Nanobody substitutions against a Spirochaetia cytoplasmic protein

The target is a cytoplasmic protein from Spirochaetia, possibly just one domain of it: MNYSDATIKEAHRATFANERRILASDSCTCFYCGHTFNPQTEKKLYWIEERPPRDKTLRCPMCGIDCLLGSASGFPIHDPEFLLKCTEAWFNGISRISDGKPIERVSWVALLLEDS

The starting nanobody, numbered sequentially rather than by an antibody scheme: QVQLQESGGGLVQAGGSLRLSCAASGYTYGVAYMGWYRQAPGKEREFVAAILLGGDTKYADSVKGRFTISRDNAKNTVYLQMNSLKPEDTAVYYCAAREGLISPDGGYWGQGTQVTVSS

Predicted starting complex, target first:
Amino acid sequence: MNYSDATIKEAHRATFANERRILASDSCTCFYCGHTFNPQTEKKLYWIEERPPRDKTLRCPMCGIDCLLGSASGFPIHDPEFLLKCTEAWFNGISRISDGKPIERVSWVALLLEDS
Amino acid sequence: QVQLQESGGGLVQAGGSLRLSCAASGYTYGVAYMGWYRQAPGKEREFVAAILLGGDTKYADSVKGRFTISRDNAKNTVYLQMNSLKPEDTAVYYCAAREGLISPDGGYWGQGTQVTVSS
């Protein structure tokens, strides 16, 4: 599947303020480290409070990065090609698996390179 | 709200070393990103080094091999060990943190600590 830039941008936006979608999901994928988990059975969910009236944003329980999509998001969160395309676009193409088997090289964090 | 407190700046001769510290407070889970930027007089603020909660690090090319970033997640504190200092490293060093990477809200900045490297 060849994913459009527009689809990748929509997915990126969908990681923000995703509380309602996450709580409706039976699976979540972190697009930084590749960790997949069931939010309904996860021991504890860690949220970023957003400015009201926005929903909260979930942080990955494995790596702490806020780049999760749930199965209720409408995106193909289990397609490895989709994971790769999103990671390339959002994190300059590199991510890390925290379960002891890396999927990619050590990622570049672009926080203040994109600072305005 | 995250608050950042830098320490460890000062005056040092070329070839010397300094260790900067930055403690973050305000949340219990820890911040996803901590890093260091610097700004010399008349120049734009530039990236120095960053470290993620999971341990991934990144360095500016100009400091690779000389600077080492580390963090103590229990103390929510980041350190920058600066070795083989050069006069070109003279700048105000700012600690930066983000609770998340994707949220469009900006990060948090410390007030800065002066590092001066004399020739």

All structures and outcomes described here are computed predictions, and none has been measured in an experiment.

Design 1. Y29->E + R98->F is predicted to diminish binding relative to the starting nanobody, which remains the baseline. In CDR1, Y29 rests against the target's Y46, while R98 in CDR3 only grazes the target's L111. The variant has no reliable placement on the target, so its new contacts cannot be read. Trading an aromatic contact for a carboxylate is a plausible cost, but the two substitutions cannot be judged separately.

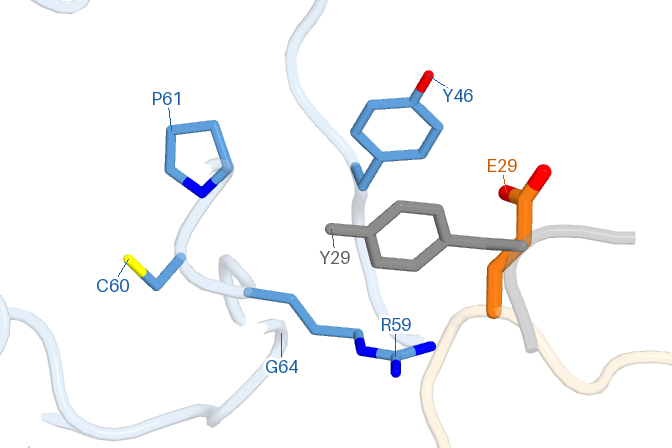
Y29->E, with the variant laid onto the earlier pose, showing the old side chain in gray, the new one in orange and target residues including Y46, R59 and P61 in blue. Throughout, dashed lines are the polar contacts of just the one model drawn; the discussion ignores those that don't recur across predictions.

Design 2. With D56->W + E99->V, predicted binding is essentially unchanged, and the baseline stays. D56 in CDR2 hydrogen-bonds to the target's Y32 and forms a salt bridge with its R96; tryptophan instead lies against target residues Y32, I94 and S95. In CDR3, position 99 loses its backbone hydrogen bond to the target's R59, and the valine only skims that residue and I48. The pose moves, and the binder's I102 reaches the target's F16. New packing may roughly compensate for the lost polar contacts.

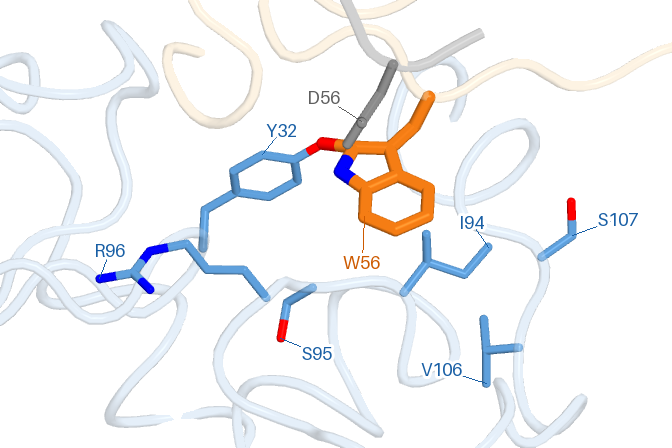
D56->W beside target residues Y32, I94, S95 and R96.

Design 3. I102->F is predicted to boost binding and becomes the baseline. This CDR3 residue sits among the target's H12, D66, C67 and F91, with a backbone hydrogen bond to D66. Phenylalanine keeps all of that and also reaches the target's W90. Its neighbours in the loop gain contacts too: L101 with target F91, S103 with target I48, and P104 with target R54. A site this rich in aromatic rings probably suits a larger, flat side chain better than a branched aliphatic one.

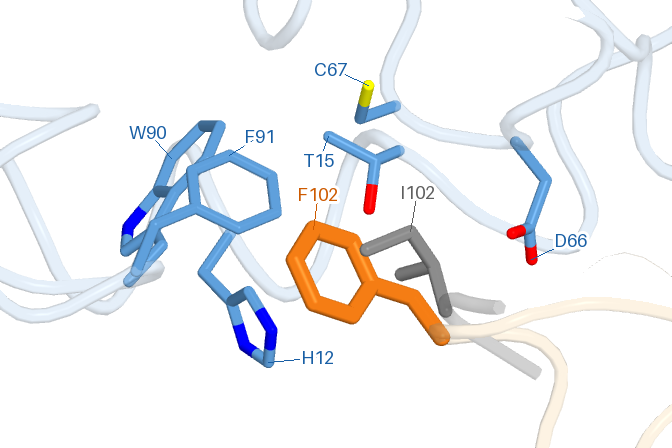
I102->F among target residues H12, D66, C67, W90 and F91.

Design 4. A32->P is predicted to diminish binding sharply and is dropped. The binder's A32, in CDR1, lies just within reach of target residues R59, G64 and I65. Proline makes firmer contact with R59, but the nanobody shifts, and CDR3 suffers: F102 leaves the target's W90, and both E99 and S103 leave its I48. The ring's bulk or its backbone constraint seems incompatible with the way the loops seat together.

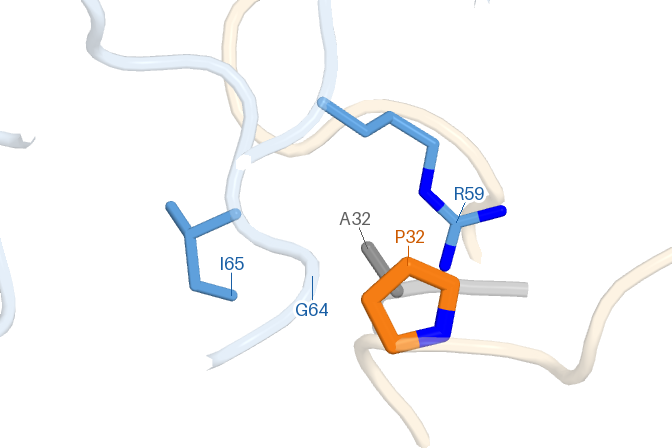
A32->P next to target residues R59, G64 and I65.

Design 5. Together, G30->P + L53->I boost predicted binding, and both pass into the baseline. The contacts do not explain the gain, since position 30 in CDR1 keeps its backbone hydrogen bond to the target's R59 and position 53 in CDR2 still lies against the target's G64. Replacing a flexible glycine with proline could hold CDR1 nearer its bound shape, or isoleucine could fit the surface better, but neither substitution is tested alone.

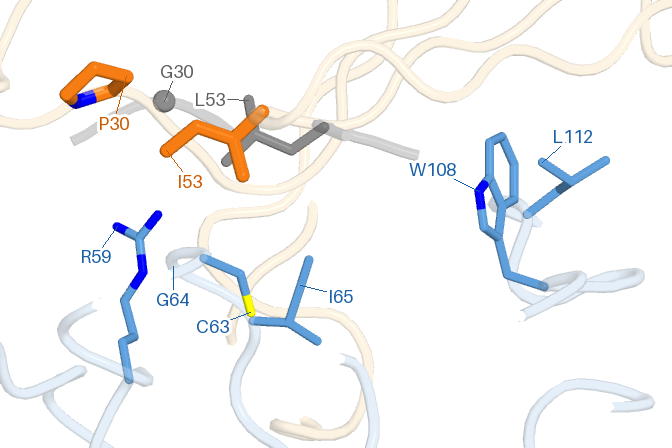
G30->P + L53->I with target residues including R59, C63, G64 and I65.

Design 6. For Y33->W + G100->Q, the prediction is greatly diminished binding, so neither is kept. In the baseline, Y33 of CDR1 leans on the target's W108 and L112, and G100 of CDR3 lightly touches its I48 and D66. No dependable binding arrangement emerges for the variant. Both substitutions add bulk near the target, which suggests crowding, though this pair cannot show where.

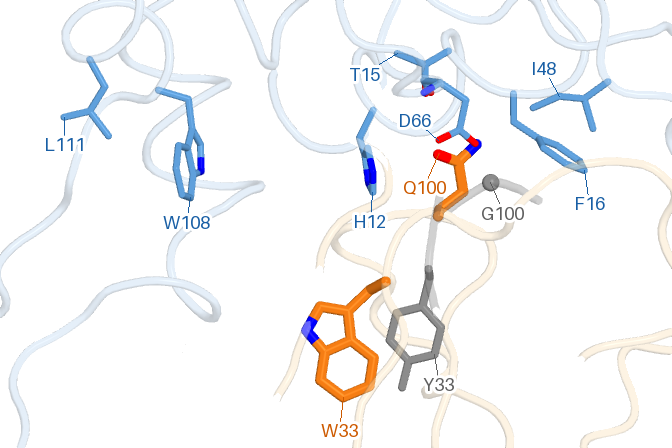
Y33->W + G100->Q with target residues including F16, I48, D66 and W108.

Design 7. A32->P + E99->L is predicted to diminish binding severely, leaving the baseline as it is. Beforehand, the binder's E99 rests on the target's I48, and A32 brushes target residues R59, G64 and I65. Afterwards, the complex is too uncertain to assign contacts. Proline at 32 is very damaging by itself in design 4 and could account for this result, so little can be concluded about leucine at 99.

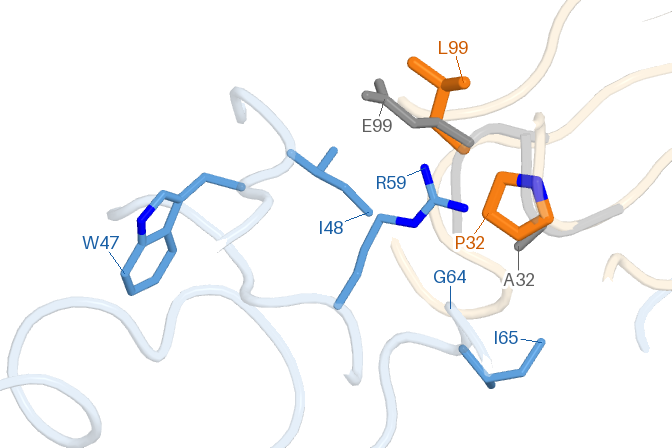
A32->P + E99->L, with the variant laid onto the earlier pose, near target residues I48, R59, G64 and I65.

Design 8. D105->S leaves predicted binding about where it is and is not adopted. D105 in CDR3 has mixed surroundings: it forms a salt bridge with the target's R54 and a hydrogen bond to the backbone of its R51, but also sits close to the like charge of its E50. Serine gives up those interactions and hydrogen-bonds to E50, while the binder's I53 picks up the target's I65. Relief of the repulsion may offset the lost attraction.

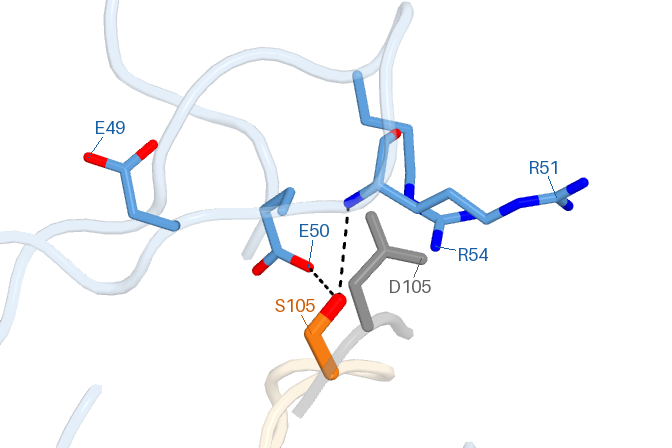
D105->S beside target residues E50, R51 and R54.

Design 9. Y29->W makes no appreciable difference to predicted binding, and tyrosine stays in the baseline. The tyrosine contacts the target's Y46 and R59, and the larger indole extends to its P61 and G64 as well. Elsewhere, the binder's I53 meets target I65, and its framework W109 meets target S116. These extra contacts bring no evident benefit, perhaps because tyrosine already covers the useful part of this patch.

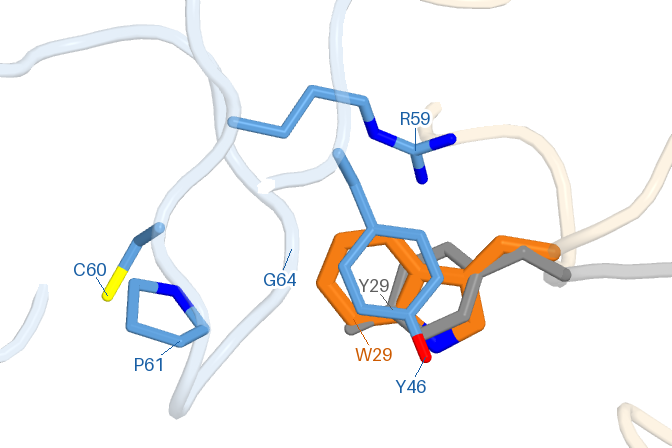
Y29->W with target residues Y46, R59, P61 and G64.

Design 10. S103->V diminishes predicted binding and is set aside. This CDR3 serine touches the target's I48, hydrogen-bonds to its E50 and makes a backbone hydrogen bond to its D66. Valine keeps the backbone bond and contacts target residues I48, E50 and T57, but has no hydroxyl to offer the carboxylate. The binder's P104 also loses target R54, its framework Y37 loses target L112, and its D105 exchanges a hydrogen bond to the backbone of target R51 for a salt bridge with that residue. A small hydrogen-bond donor appears to suit this spot better than a hydrophobic group.

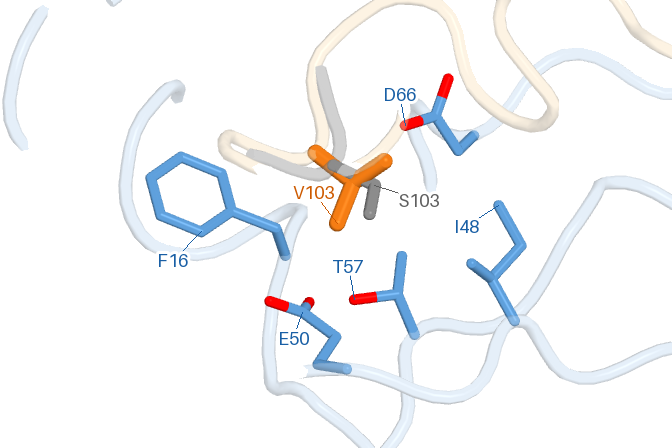
S103->V among target residues I48, E50, T57 and D66.

Design 11. G100->S is predicted to diminish binding by a wide margin, so glycine is retained. Where glycine only just meets the target's I48 and D66, serine makes a hydrogen bond to D66. However, the binder's S103 loses its own backbone bond to D66 and trades target I48 for F16, and P104 comes away from the target's R54. The loop probably needs either the small size of glycine or the backbone angles it allows, and the new hydrogen bond does not make up for the disturbance.

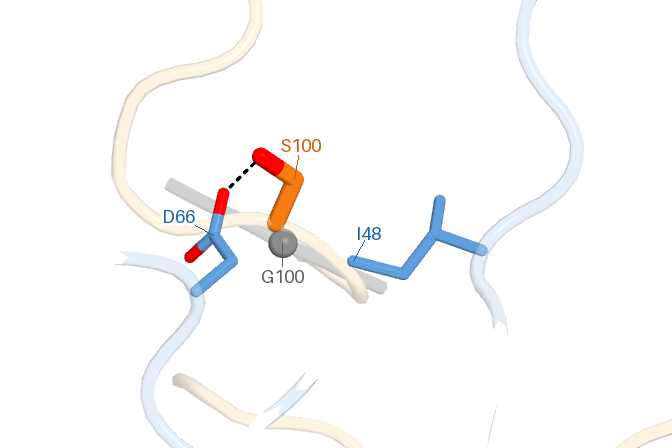
G100->S with target residues I48 and D66.

Design 12. V31->P boosts predicted binding and is carried forward in the baseline. Valine and proline both make only glancing contact with the target's R59, so the contacts offer no explanation. One possibility is conformational: a proline directly after the binder's P30 would further restrict CDR1, and a loop already near its bound shape gives up less freedom on meeting the target.

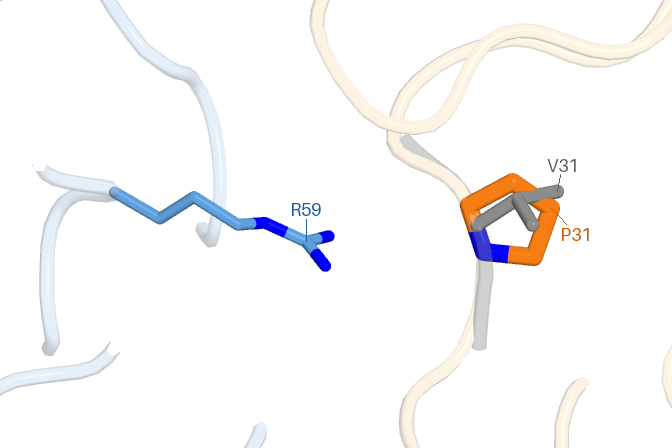
V31->P near the target's R59, with the old binder laid onto the new pose.

Design 13. With P30->F, binding is predicted to diminish, and the baseline keeps its proline. The backbone hydrogen bond from position 30 to the target's R59 survives, but the ring finds no steady packing partner and the nanobody changes position. This fits the idea that position 30 contributes through the shape of its backbone, with little to gain from a large side chain.

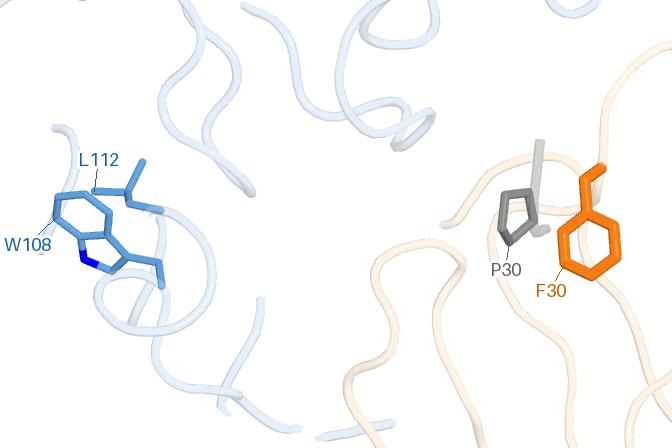
P30->F with target residues W108 and L112.

Design 14. A32->S is predicted to diminish binding and is not kept. In place of alanine's faint contacts, serine hydrogen-bonds to the target's R59 and to the backbone of its G64. Yet the binder's S103 loses the target's I48, as it does with proline at 32. Both replacements are larger than alanine, so a reasonable inference is that extra volume here disturbs the seating of CDR3, even when the local chemistry looks attractive.

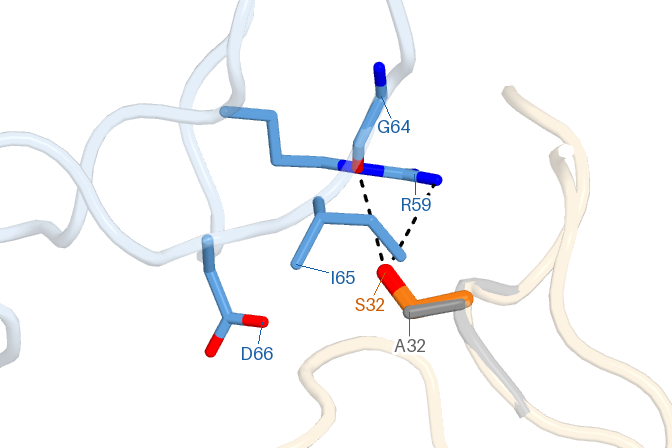
A32->S near target residues R59, G64, I65 and D66, with the old binder laid onto the new pose.

Design 15. G100->S, now on the baseline containing P31, is again predicted to diminish binding greatly and is discarded. Serine once more replaces glycine's light touch with a hydrogen bond to the target's D66. This time L101 loses target F91, F102 loses target W90 and S103 loses target I48, although D105 gains a salt bridge with target R51. The details differ from design 11, but in both cases a side chain at 100 appears to unsettle its CDR3 neighbours.

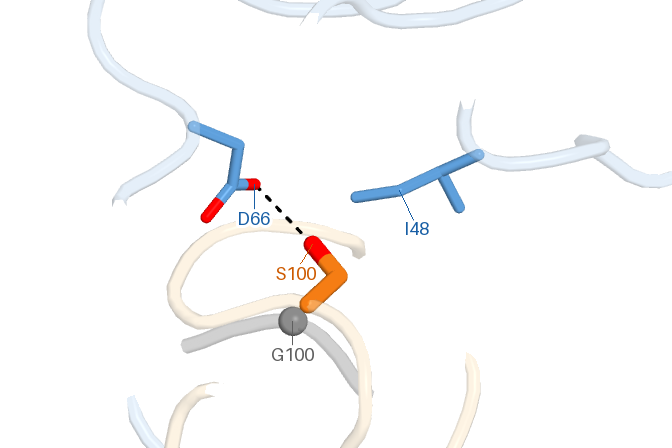
G100->S beside target residues I48 and D66, with the old binder laid onto the new pose.

Design 16. Predicted binding holds steady with G55->M, and the baseline is unchanged. Neither glycine nor methionine at this CDR2 position makes lasting contact with the target, which probably explains the tolerance. A salt bridge appears between the binder's R98 and the target's D115, without noticeable benefit.

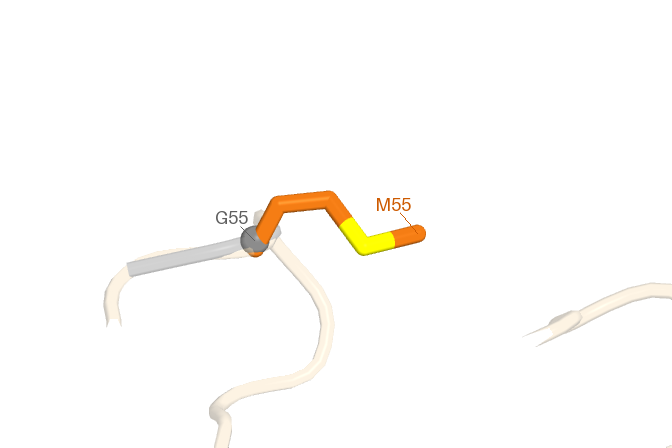
G55->M, with the old binder laid onto the new pose and no target residue close enough to draw.

Design 17. P30->W + K58->L is predicted to diminish binding, and neither substitution is taken up. Tryptophan preserves the backbone hydrogen bond to the target's R59. In CDR2, K58 hardly reaches the target's N92, whereas leucine settles against its I94, and the binder's D105 adds a backbone hydrogen bond to target E50. Given design 13, replacing the proline with an aromatic residue is the likelier cause, though the effect of leucine is not isolated.

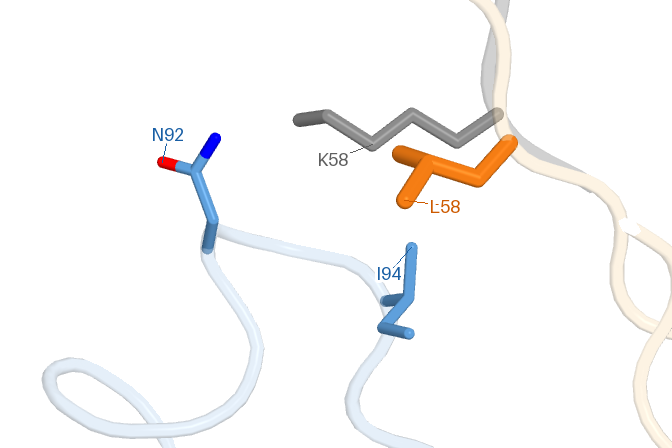
K58->L beside target residues N92 and I94.

The best design overall is design 12, which carries G30->P + V31->P + L53->I + I102->F. These substitutions are predicted to boost binding greatly over the start, and the interface is modelled with confidence.

Its sequence is: QVQLQESGGGLVQAGGSLRLSCAASGYTYPPAYMGWYRQAPGKEREFVAAILIGGDTKYADSVKGRFTISRDNAKNTVYLQMNSLKPEDTAVYYCAAREGLFSPDGGYWGQGTQVTVSS

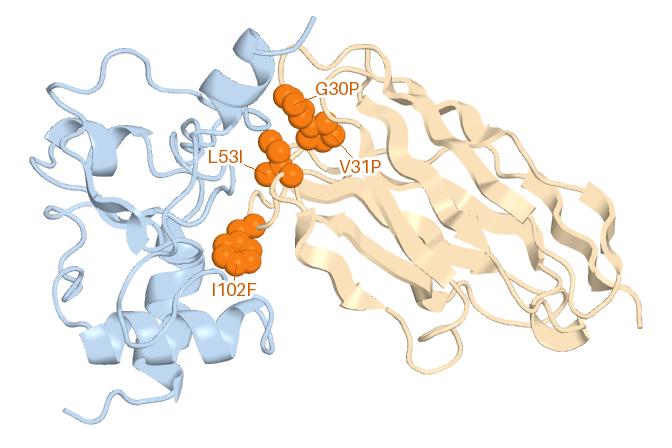
The whole final complex, with the target in pale blue, the binder in pale orange and the side chains that differ from the start as orange spheres.

Against this target, the predictions favor an interface built around CDR3. The backbone of binder residues 101 to 103 hydrogen-bonds to the target's D66, while L101 covers target I65 and F91. Position 102 does better with phenylalanine than isoleucine against the target's H12, W90 and F91, and position 103 does better with serine, which can donate to target E50, than with valine. Glycine is strongly preferred at 100. P104 rests on the target's F16 and R54, and position 105 accepts either aspartate or serine.

In CDR1, the predictions favor an aromatic residue at 29 against the target's Y46, with tyrosine and tryptophan about equal, along with prolines at 30 and 31 near the target's R59 and a small alanine at 32. In CDR2, the hydrophobic L52 and I53 cover the target's Y32, G64 and I65, although the benefit of I53 is seen only together with P30. The binder's D56 hydrogen-bonds to target Y32 but seems replaceable.

The changes to avoid, on these predictions, are a side chain at 100, proline or serine at 32, large aromatics at 30 and loss of the hydroxyl at 103. An added hydrogen bond or a broader contact is no gain in itself, especially when it pulls CDR3 away from the target's I48, D66 or W90.